# Fitting a helical minibinder to a Knr4/Smi1-like domain

How does a small protein hold on to a surface where oily, aromatic and charged side chains lie side by side? Covering nonpolar groups is favorable, but covering polar ones strips away their water, a cost that well-placed hydrogen bonds and salt bridges must repay. Our site poses this problem across helices, strands and loops. It belongs to a Knr4/Smi1-like domain-containing protein from Actinomycetes.

Target sequence: MSFMSELTEPLVRQGLVAPEDLVGCTVEEIETLKESQGVTTLPARYREFLEQGGRTPYWLAHLGEWHYEWLLEAKNIAREIVEDHGDDFAPYADAFIFQTHQGYMFLYFRAADLSQLDPHVWTYTQGRPAKGSDQPFTQWLGDLAAYLPHAIRLRRDLGPR

The binder is a three-helix minibinder of 68 residues, which at the outset has no reliably predicted position on the target.

Starting sequence: MYFDLDNKEDLEALLMMAIYALKNEFLEGDESDLEEILEAVERLIEEAKDEDDREFLESIREAIKKRL

In silico complex, binder last:
């Protein structure tokens, strides 16, 4: 059983995620994405995420921009985030940007880490040094999935509106 | 940052923002953003009907307070 199956099966079984929302990227879409950001490889666990539910990942998290069509522009967006703050983009030029947040922050895999199976997530935030997570990508993703049942129940408990 | 606590999407967004802030240190040290998130979490604690959800929210609240 893949890590994606272990992550998603409980959510589907509980009725928290519809199976039709688990939309994956095709091989051709992933190759186009790699080309758009100038990378030759992606971490294997992240590629699995893209293939099995990462094309439109808003079933998992609504905050942040990370769907396929957005990711085609994400390197350009990250450049603007860094350069609008007056920082040098060179450290991120060969990285892969997998999520942005409203023009001030992005999450990425470092260029040196792209060949790893399950690298740590890195974050750039305007005004702060870039920081690496103490968790690999699959654990970072898994924690979002673990919080999702709480979020959905709390939203329902508030009633309509 | 201003959210309507009577709006479901806004509350879900605030909860996810609190989770992201705790995991990624995404807040730039703006105390007013953390205080707004803390207020939303405290209101969610009052509204929670499931004990596991309340304990989850209480852990988030305590983690936010450590950063203030």
């Amino acid at each position: 059983m893949s890590f994606m199956s272990e992550l998603t099966e409980p959510l589907v079984r509980q009725g928290l995620v519809a199976p039709e929302d688990l939309v994956g990227c095709t091989v051709e879409e992933i190759e186009t994405l790699k080309e758009s950001q100038g990378v030759t490889t992606l971490p294997a666990r992240y590629r699995e995420f893209l293939e099995q539910g990462g094309r439109t990942p808003y079933w998992l998290a609504h905050l942040g921009e990370w769907h396929y069509e957005w990711l085609l522009e994400a390197k350009n967006i990250a450049r603007e985030i860094v350069e609008d703050h007056g920082d040098d983009f060179a450290p991120y030029a060969d990285a892969f940007i997998f999520q942005t947040h409203q023009g001030y922050m992005f999450l990425y895999f470092r260029a040196a880490d792209l060949s790893q199976l399950d690298p740590h997530v890195w974050t750039y935030t305007q005004g702060r040094p870039a920081k690496g997570s103490d968790q690999p990508f699959t654990q970072w993703l898994g924690d979002l999935a673990a919080y999702l049942p709480h979020a959905i129940r709390l939203r329902r408990d508030l009633g309509p509106r | 940052m201003y959210f309507d606590l009577d709006n479901k999407e806004d509350l879900e967004a605030l909860l996810m923002m609190a989770i992201y802030a705790l995991k990624n240190e995404f807040l730039e040290g703006d105390e007013s953003d953390l205080e707004e998130i803390l207020e939303a979490v405290e209101r969610l604690i009052e509204e929670a009907k499931d004990e596991d959800d309340r304990e989850f929210l209480e852990s988030i609240r305590e983690a936010i307070k450590k950063r203030l």

All structures and binding outcomes here are computed predictions, and none is a laboratory measurement. Each candidate makes one or more swaps in the working design, meaning the best design so far, and is compared with it.

## 1. K23A+N24Y

What K23A+N24Y does, basically, is boost predicted binding. Both swaps lie in helix 1, and the binder now settles into a defined position. Its Ala23 makes a backbone hydrogen bond to target Trp140 and rests against Tyr147. Binder Tyr24 hydrogen-bonds to target Gln99 and nestles among His101, Met105, Leu107 and Trp140.

Tyrosine plausibly suits this mixed pocket, offering a ring to the nonpolar walls and a hydroxyl to the amide. We cannot divide the credit between the swaps, and both go forward.

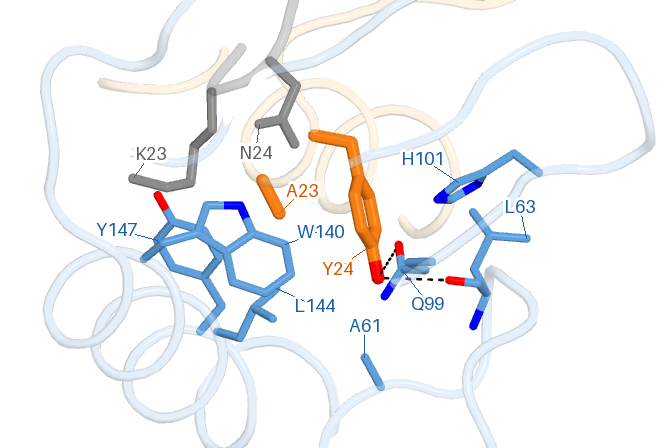
N24Y and K23A near target Gln99, His101, Trp140 and Tyr147, with old side chains gray, new ones orange and target residues blue. The close-ups each come from a single predicted structure, whose polar contacts are dashed; the text goes by what most predictions agree on, which may be fewer bonds.

## 2. D52Q

My guess, going by the prediction, is that D52Q greatly weakens binding. Binder Asp52, in helix 3, only grazes target His150, yet with glutamine the binder cannot be reliably placed. So faint a contact does not explain the loss. We keep Asp52.

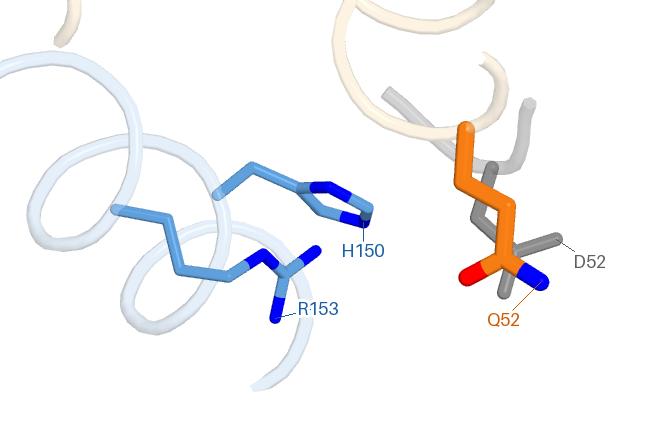
D52Q beside target His150 and Arg153.

## 3. Y24M

Swapped into the working design, Y24M impairs modelled binding to the target. Binder Tyr24 occupies the pocket around target Gln99 and Trp140, whereas the methionine version finds no convincing fit. Methionine is flexible and has neither ring nor hydroxyl, which suggests that nonpolar bulk alone is insufficient here. Tyr24 stays.

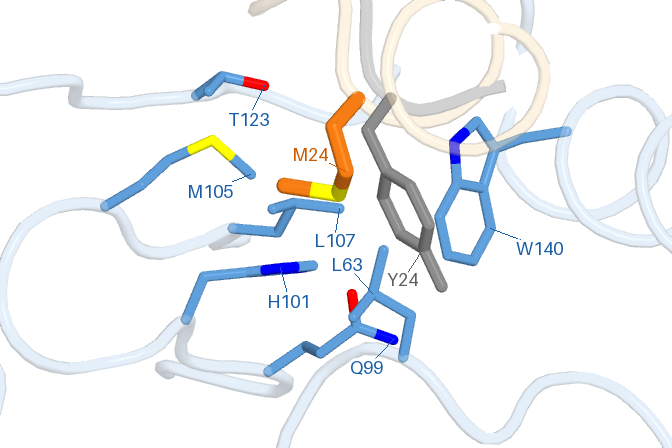
Y24M laid onto the earlier design's pose, among target Gln99, His101, Met105, Leu107 and Trp140.

## 4. D52H

Status of D52H: predicted affinity sharply diminished versus the working design. Again, replacing a residue that merely brushes target His150 leaves the complex uncertain. Glutamine and histidine both remove a negative charge, so that charge may matter, or aspartate may steady the binder's own helix. The contacts cannot decide this, and Asp52 remains.

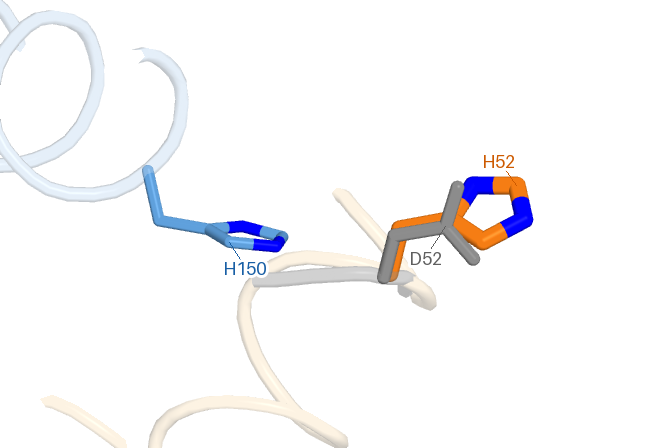
D52H laid onto the earlier design's pose, next to target His150.

## 5. Y20F+L27K+F56H+L57F

Carrying Y20F+L27K+F56H+L57F, the binder is expected to bind far worse than the working design. Beforehand, binder Tyr20 in helix 1 lies against target Leu63, and loop residue Leu27 skims target Arg128. In helix 3, Phe56 meets target Tyr147 and His150, while Leu57 meets target Leu154.

Afterward, no dependable arrangement remains. A more polar ring at 56 or a bulkier residue at 57 could spoil the packing between helices, but no swap is isolated, and none is kept.

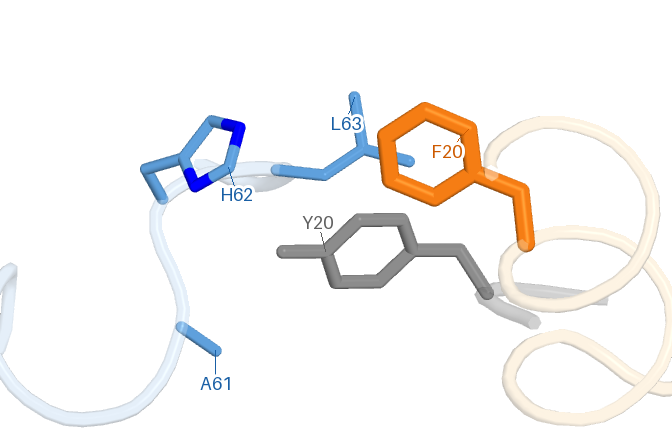
Y20F laid onto the earlier design's pose, near target Ala61, His62 and Leu63.

## 6. E12D+M16E+R54K

For the E12D+M16E+R54K variant, the computed strength of binding grows. In helix 1, the shorter Asp12 keeps the salt bridge to target Arg155 but gives up glutamate's packing against Arg155 and Leu158. Binder position 16 trades contact with target Arg155 for Leu63. Position 54, in helix 3, has no lasting target contact before or after.

Elsewhere, binder Leu15 now meets target Arg155, binder Ile19 meets target Leu63, and binder Tyr20 hydrogen-bonds to target His101. The gain may therefore reflect a reseating of helix 1. All three swaps go forward.

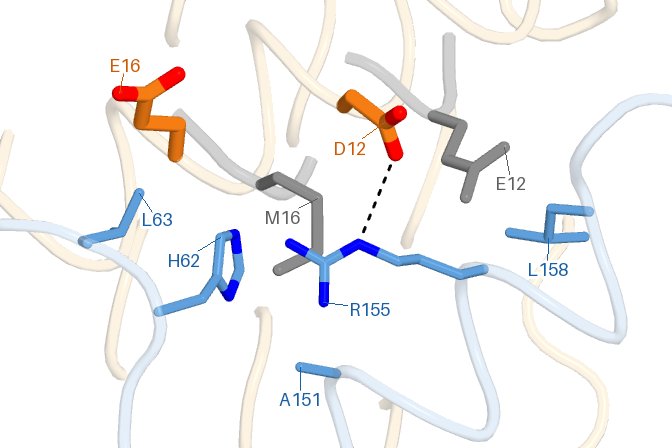
M16E and E12D with target Leu63, Arg155 and Leu158.

## 7. Y20E+Y24F+L57A

What Y20E+Y24F+L57A does, basically, is reduce predicted binding severely. The swaps remove the binder's Tyr20, which engages target His101 and Met105, the Tyr24 hydroxyl that bonds to target Gln99, and most of the Leu57 side chain that covers target Leu154. The binder's placement becomes unreliable. Any of these losses, or their combination, could be responsible, and the working design stands.

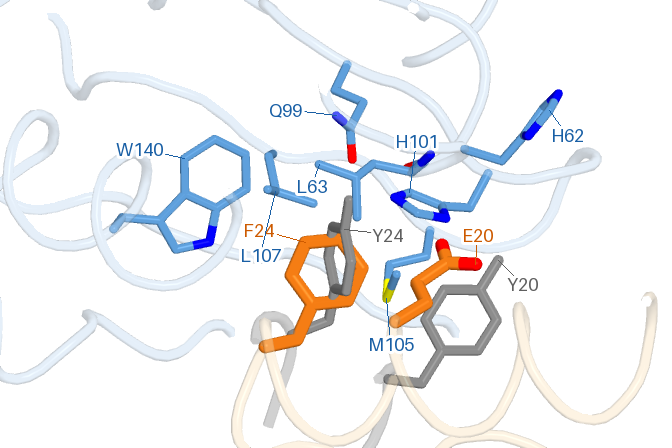
Y24F and Y20E with target Leu63, Gln99, His101 and Met105.

## 8. Y20E+F26R+I37F+E47K

My guess, from the modelling, is that Y20E+F26R+I37F+E47K strengthens binding. Binder Glu20 gives up tyrosine's contacts with target His101 and Met105 and only brushes Leu63. In the binder's loop, Arg26 keeps phenylalanine's contact with target Met105, loses Tyr104 and Thr125, and sits near the similarly charged Arg128.

In helix 2, position 37 stays off the interface, while Lys47 lies against target Leu158, which glutamate hardly reached. Binder Lys49 also gains contact with target Asp157. These additions may outweigh the losses, and all four swaps go forward. Notice that Y20E is tolerated here, which shifts suspicion in candidate 7 toward Y24F or L57A.

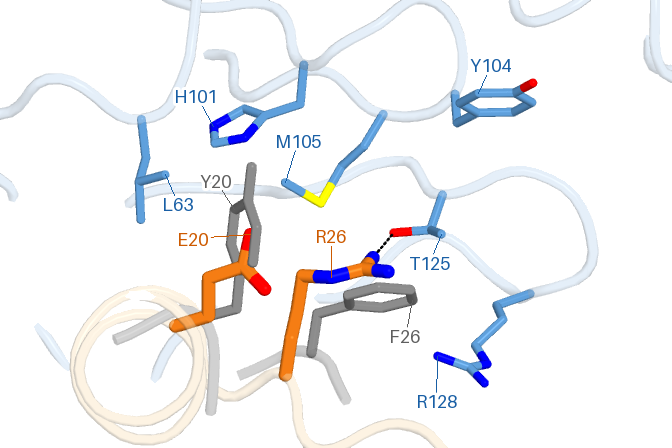
F26R and Y20E with target Leu63, His101, Tyr104, Met105 and Arg128.

## 9. Y24N+D50W+D53Y+F56T

Swapped into the working design, Y24N+D50W+D53Y+F56T badly impairs predicted binding. Binder Tyr24 leaves its pocket, and Phe56 no longer offers a ring to target Tyr147, His150 and Leu154. The binder also loses Asp50, in a loop, and Asp53, in helix 3, both salt-bridged to target Arg153. No clear complex emerges, and so many simultaneous losses prevent us from assigning blame. The candidate is dropped.

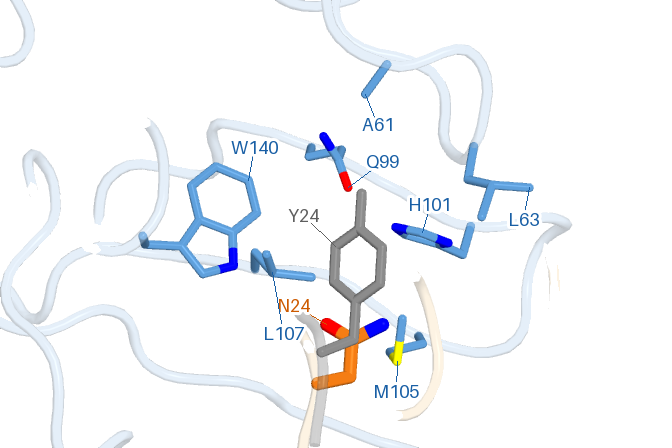
Y24N laid onto the earlier design's pose, among target Leu63, Gln99, His101 and Trp140.

## 10. D53W

Status of D53W: modelled affinity greatly diminished versus the working design. Binder Asp53 hydrogen-bonds to target His150, pairs with Arg153 and touches Leu154, although the target's negative Asp157 is close. Tryptophan would remove that repulsion, yet the binder loses its defined position. The lost salt bridge, the added bulk or both probably cost more. Asp53 stays.

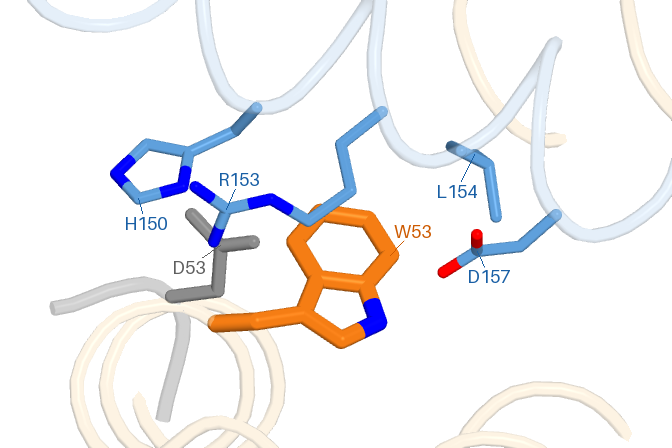
D53W with target His150, Arg153, Leu154 and Asp157.

## 11. N7I+A23L+Y24T+E28W

Carrying N7I+A23L+Y24T+E28W, the binder is predicted to bind much like the working design. Its loop position 7 loses a faint contact with target Pro160, Thr24 makes none of tyrosine's pocket contacts, and Arg26 leaves target Met105.

In return, binder Leu23 reaches target Leu144 as well as Tyr147, and Trp28, at a previously unengaged loop position, lies against target Tyr104 and hydrogen-bonds to it. Binder Glu20 bonds to target His101, and binder Arg26 to the backbone of target Pro129. New contacts can apparently offset the loss of Tyr24, but without a net gain we keep the working design.

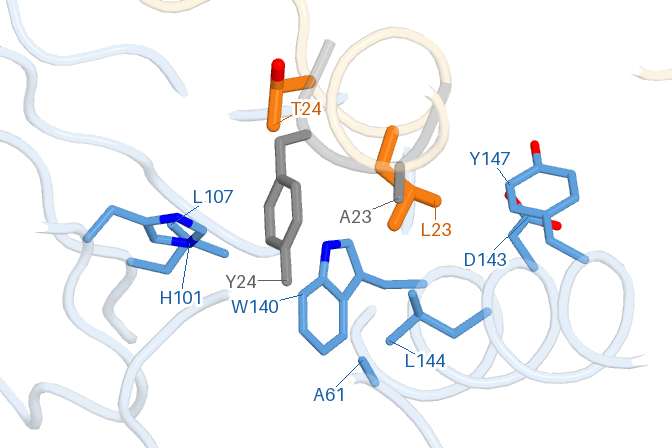
Y24T and A23L with target His101, Trp140, Leu144 and Tyr147.

## 12. E28D

For the E28D variant, the predicted strength of binding grows. Binder Glu28 has no stable partner on the target, whereas Asp28 rests against target Tyr104. The charge is unchanged, so the shorter side chain probably fits this loop better.

The effects also spread. Binder Lys49 gains a hydrogen bond to the backbone of target Asp157, while binder Glu16, Tyr24 and Arg26 lose packing against target Leu63, Trp140 and Met105, respectively. Asp28 goes forward.

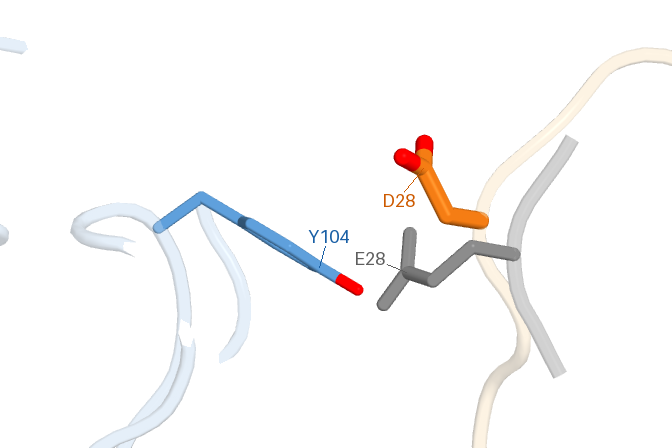
E28D beside target Tyr104, with the old binder laid onto the new pose.

## 13. D53S

What D53S does, basically, is cut expected binding steeply. The binder again lacks a trustworthy placement. Serine is small, so bulk cannot be the whole explanation at position 53. Like tryptophan, it cannot form a salt bridge with target Arg153, which points to the carboxylate as the important feature. We retain Asp53.

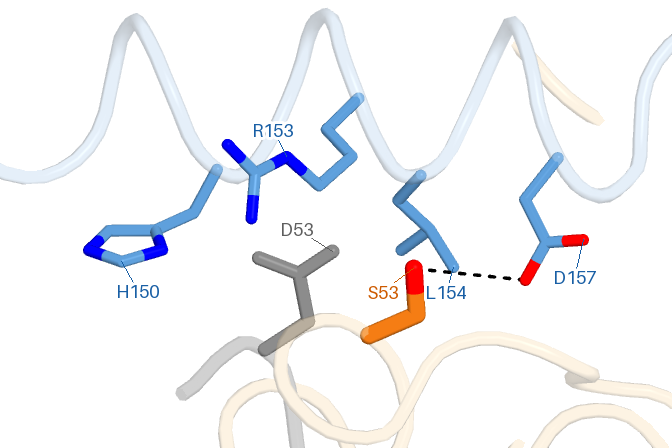
D53S with target His150, Arg153, Leu154 and Asp157.

## 14. R26Q

My guess, on the computed evidence, is that R26Q strengthens binding. Binder Arg26 touches target Thr125 and Lys131 and bonds to the Pro129 backbone, but holds its positive charge near target Arg128. Neutral Gln26 instead hydrogen-bonds to both Thr125 and Arg128 and lies against the latter. Binder Leu27 adds a backbone hydrogen bond to the same arginine. A repulsive neighbor seems to have become a partner, and Gln26 goes forward.

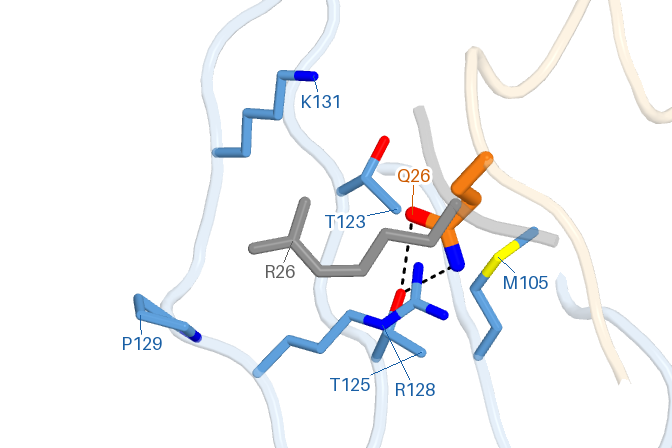
R26Q with target Thr125, Arg128, Pro129 and Lys131.

## 15. Q26R+L57V

Swapped into the working design, Q26R+L57V impairs computed binding. Binder Arg26 touches target Thr125 and Arg128 without glutamine's hydrogen bonds, and the like charges are neighbors again. Binder Leu27 loses its bond to target Arg128, and binder Asp50 its salt bridge to target Arg153.

Binder Val57 still meets target Leu154. Candidate 14 makes arginine the likelier cause, although valine may contribute. Neither swap is kept.

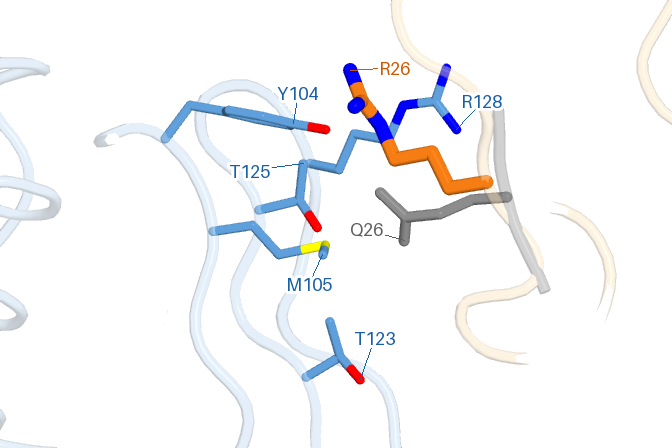
Q26R with target Met105, Thr125 and Arg128.

## 16. D53N+L57F

Status of D53N+L57F: predicted affinity far below that of the working design. Binder Asn53 still hydrogen-bonds to target His150 but loses the salt bridge to Arg153. Binder Phe57 spreads beyond target Leu154 onto Tyr147 and His150.

The rest of the interface shifts. Binder Leu15, Ile19 and Glu25 gain contacts with target Tyr147, Leu144 and Lys131, respectively, while Leu15 leaves target Leu154 and binder Glu20 leaves target Leu63 and His101. The missing charge fits every setback at position 53, but L57F also appears in candidate 5 and may share the blame. Both swaps are dropped.

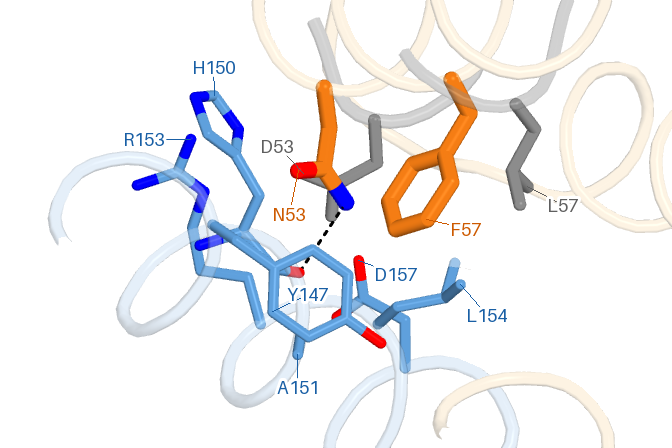
D53N and L57F with target Tyr147, His150, Arg153 and Leu154.

## The resulting design

The best design overall is candidate 14, which has a confidently modelled interface and is predicted to bind far better than the start. It carries E12D+M16E+Y20E+K23A+N24Y+F26Q+E28D+I37F+E47K+R54K.

Final sequence: MYFDLDNKEDLDALLEMAIEALAYEQLDGDESDLEEFLEAVERLIEKAKDEDDKEFLESIREAIKKRL

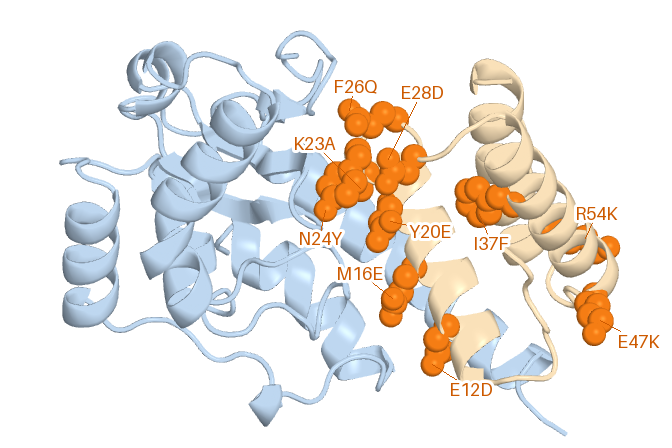
The whole final complex, with the target pale blue, the binder pale orange and side chains that differ from the start as orange spheres.

## What this target wants from a binder

On helix 1, the predictions favor Ala23 and Tyr24 together. Alanine supplies a backbone bond to target Trp140, while tyrosine lies among target Leu63, His101, Met105 and Leu107 and bonds to Gln99. Nonpolar binder residues Leu11, Leu15, Ile19 and Leu22 cover the target helix from Tyr147 to Leu158, and an acid at binder position 12 pairs with target Arg155, although none of these is tested alone.

In the following loop, they favor a neutral hydrogen-bonding glutamine at 26, facing target Thr125 and Arg128, and a short aspartate at 28, against target Tyr104. In and just before helix 3, they favor aspartate at 53, which joins binder Asp50 in pairing with target Arg153, and aspartate at 52, for reasons the contacts leave open. Binder Phe56 and Leu57 provide nonpolar cover for target Leu154.

The predictions argue against a positive charge at 26, against replacing Asp52 or Asp53, and against removing Tyr24 without compensating contacts. Changes at 56 and 57 also deserve caution, though that evidence comes only from combined swaps.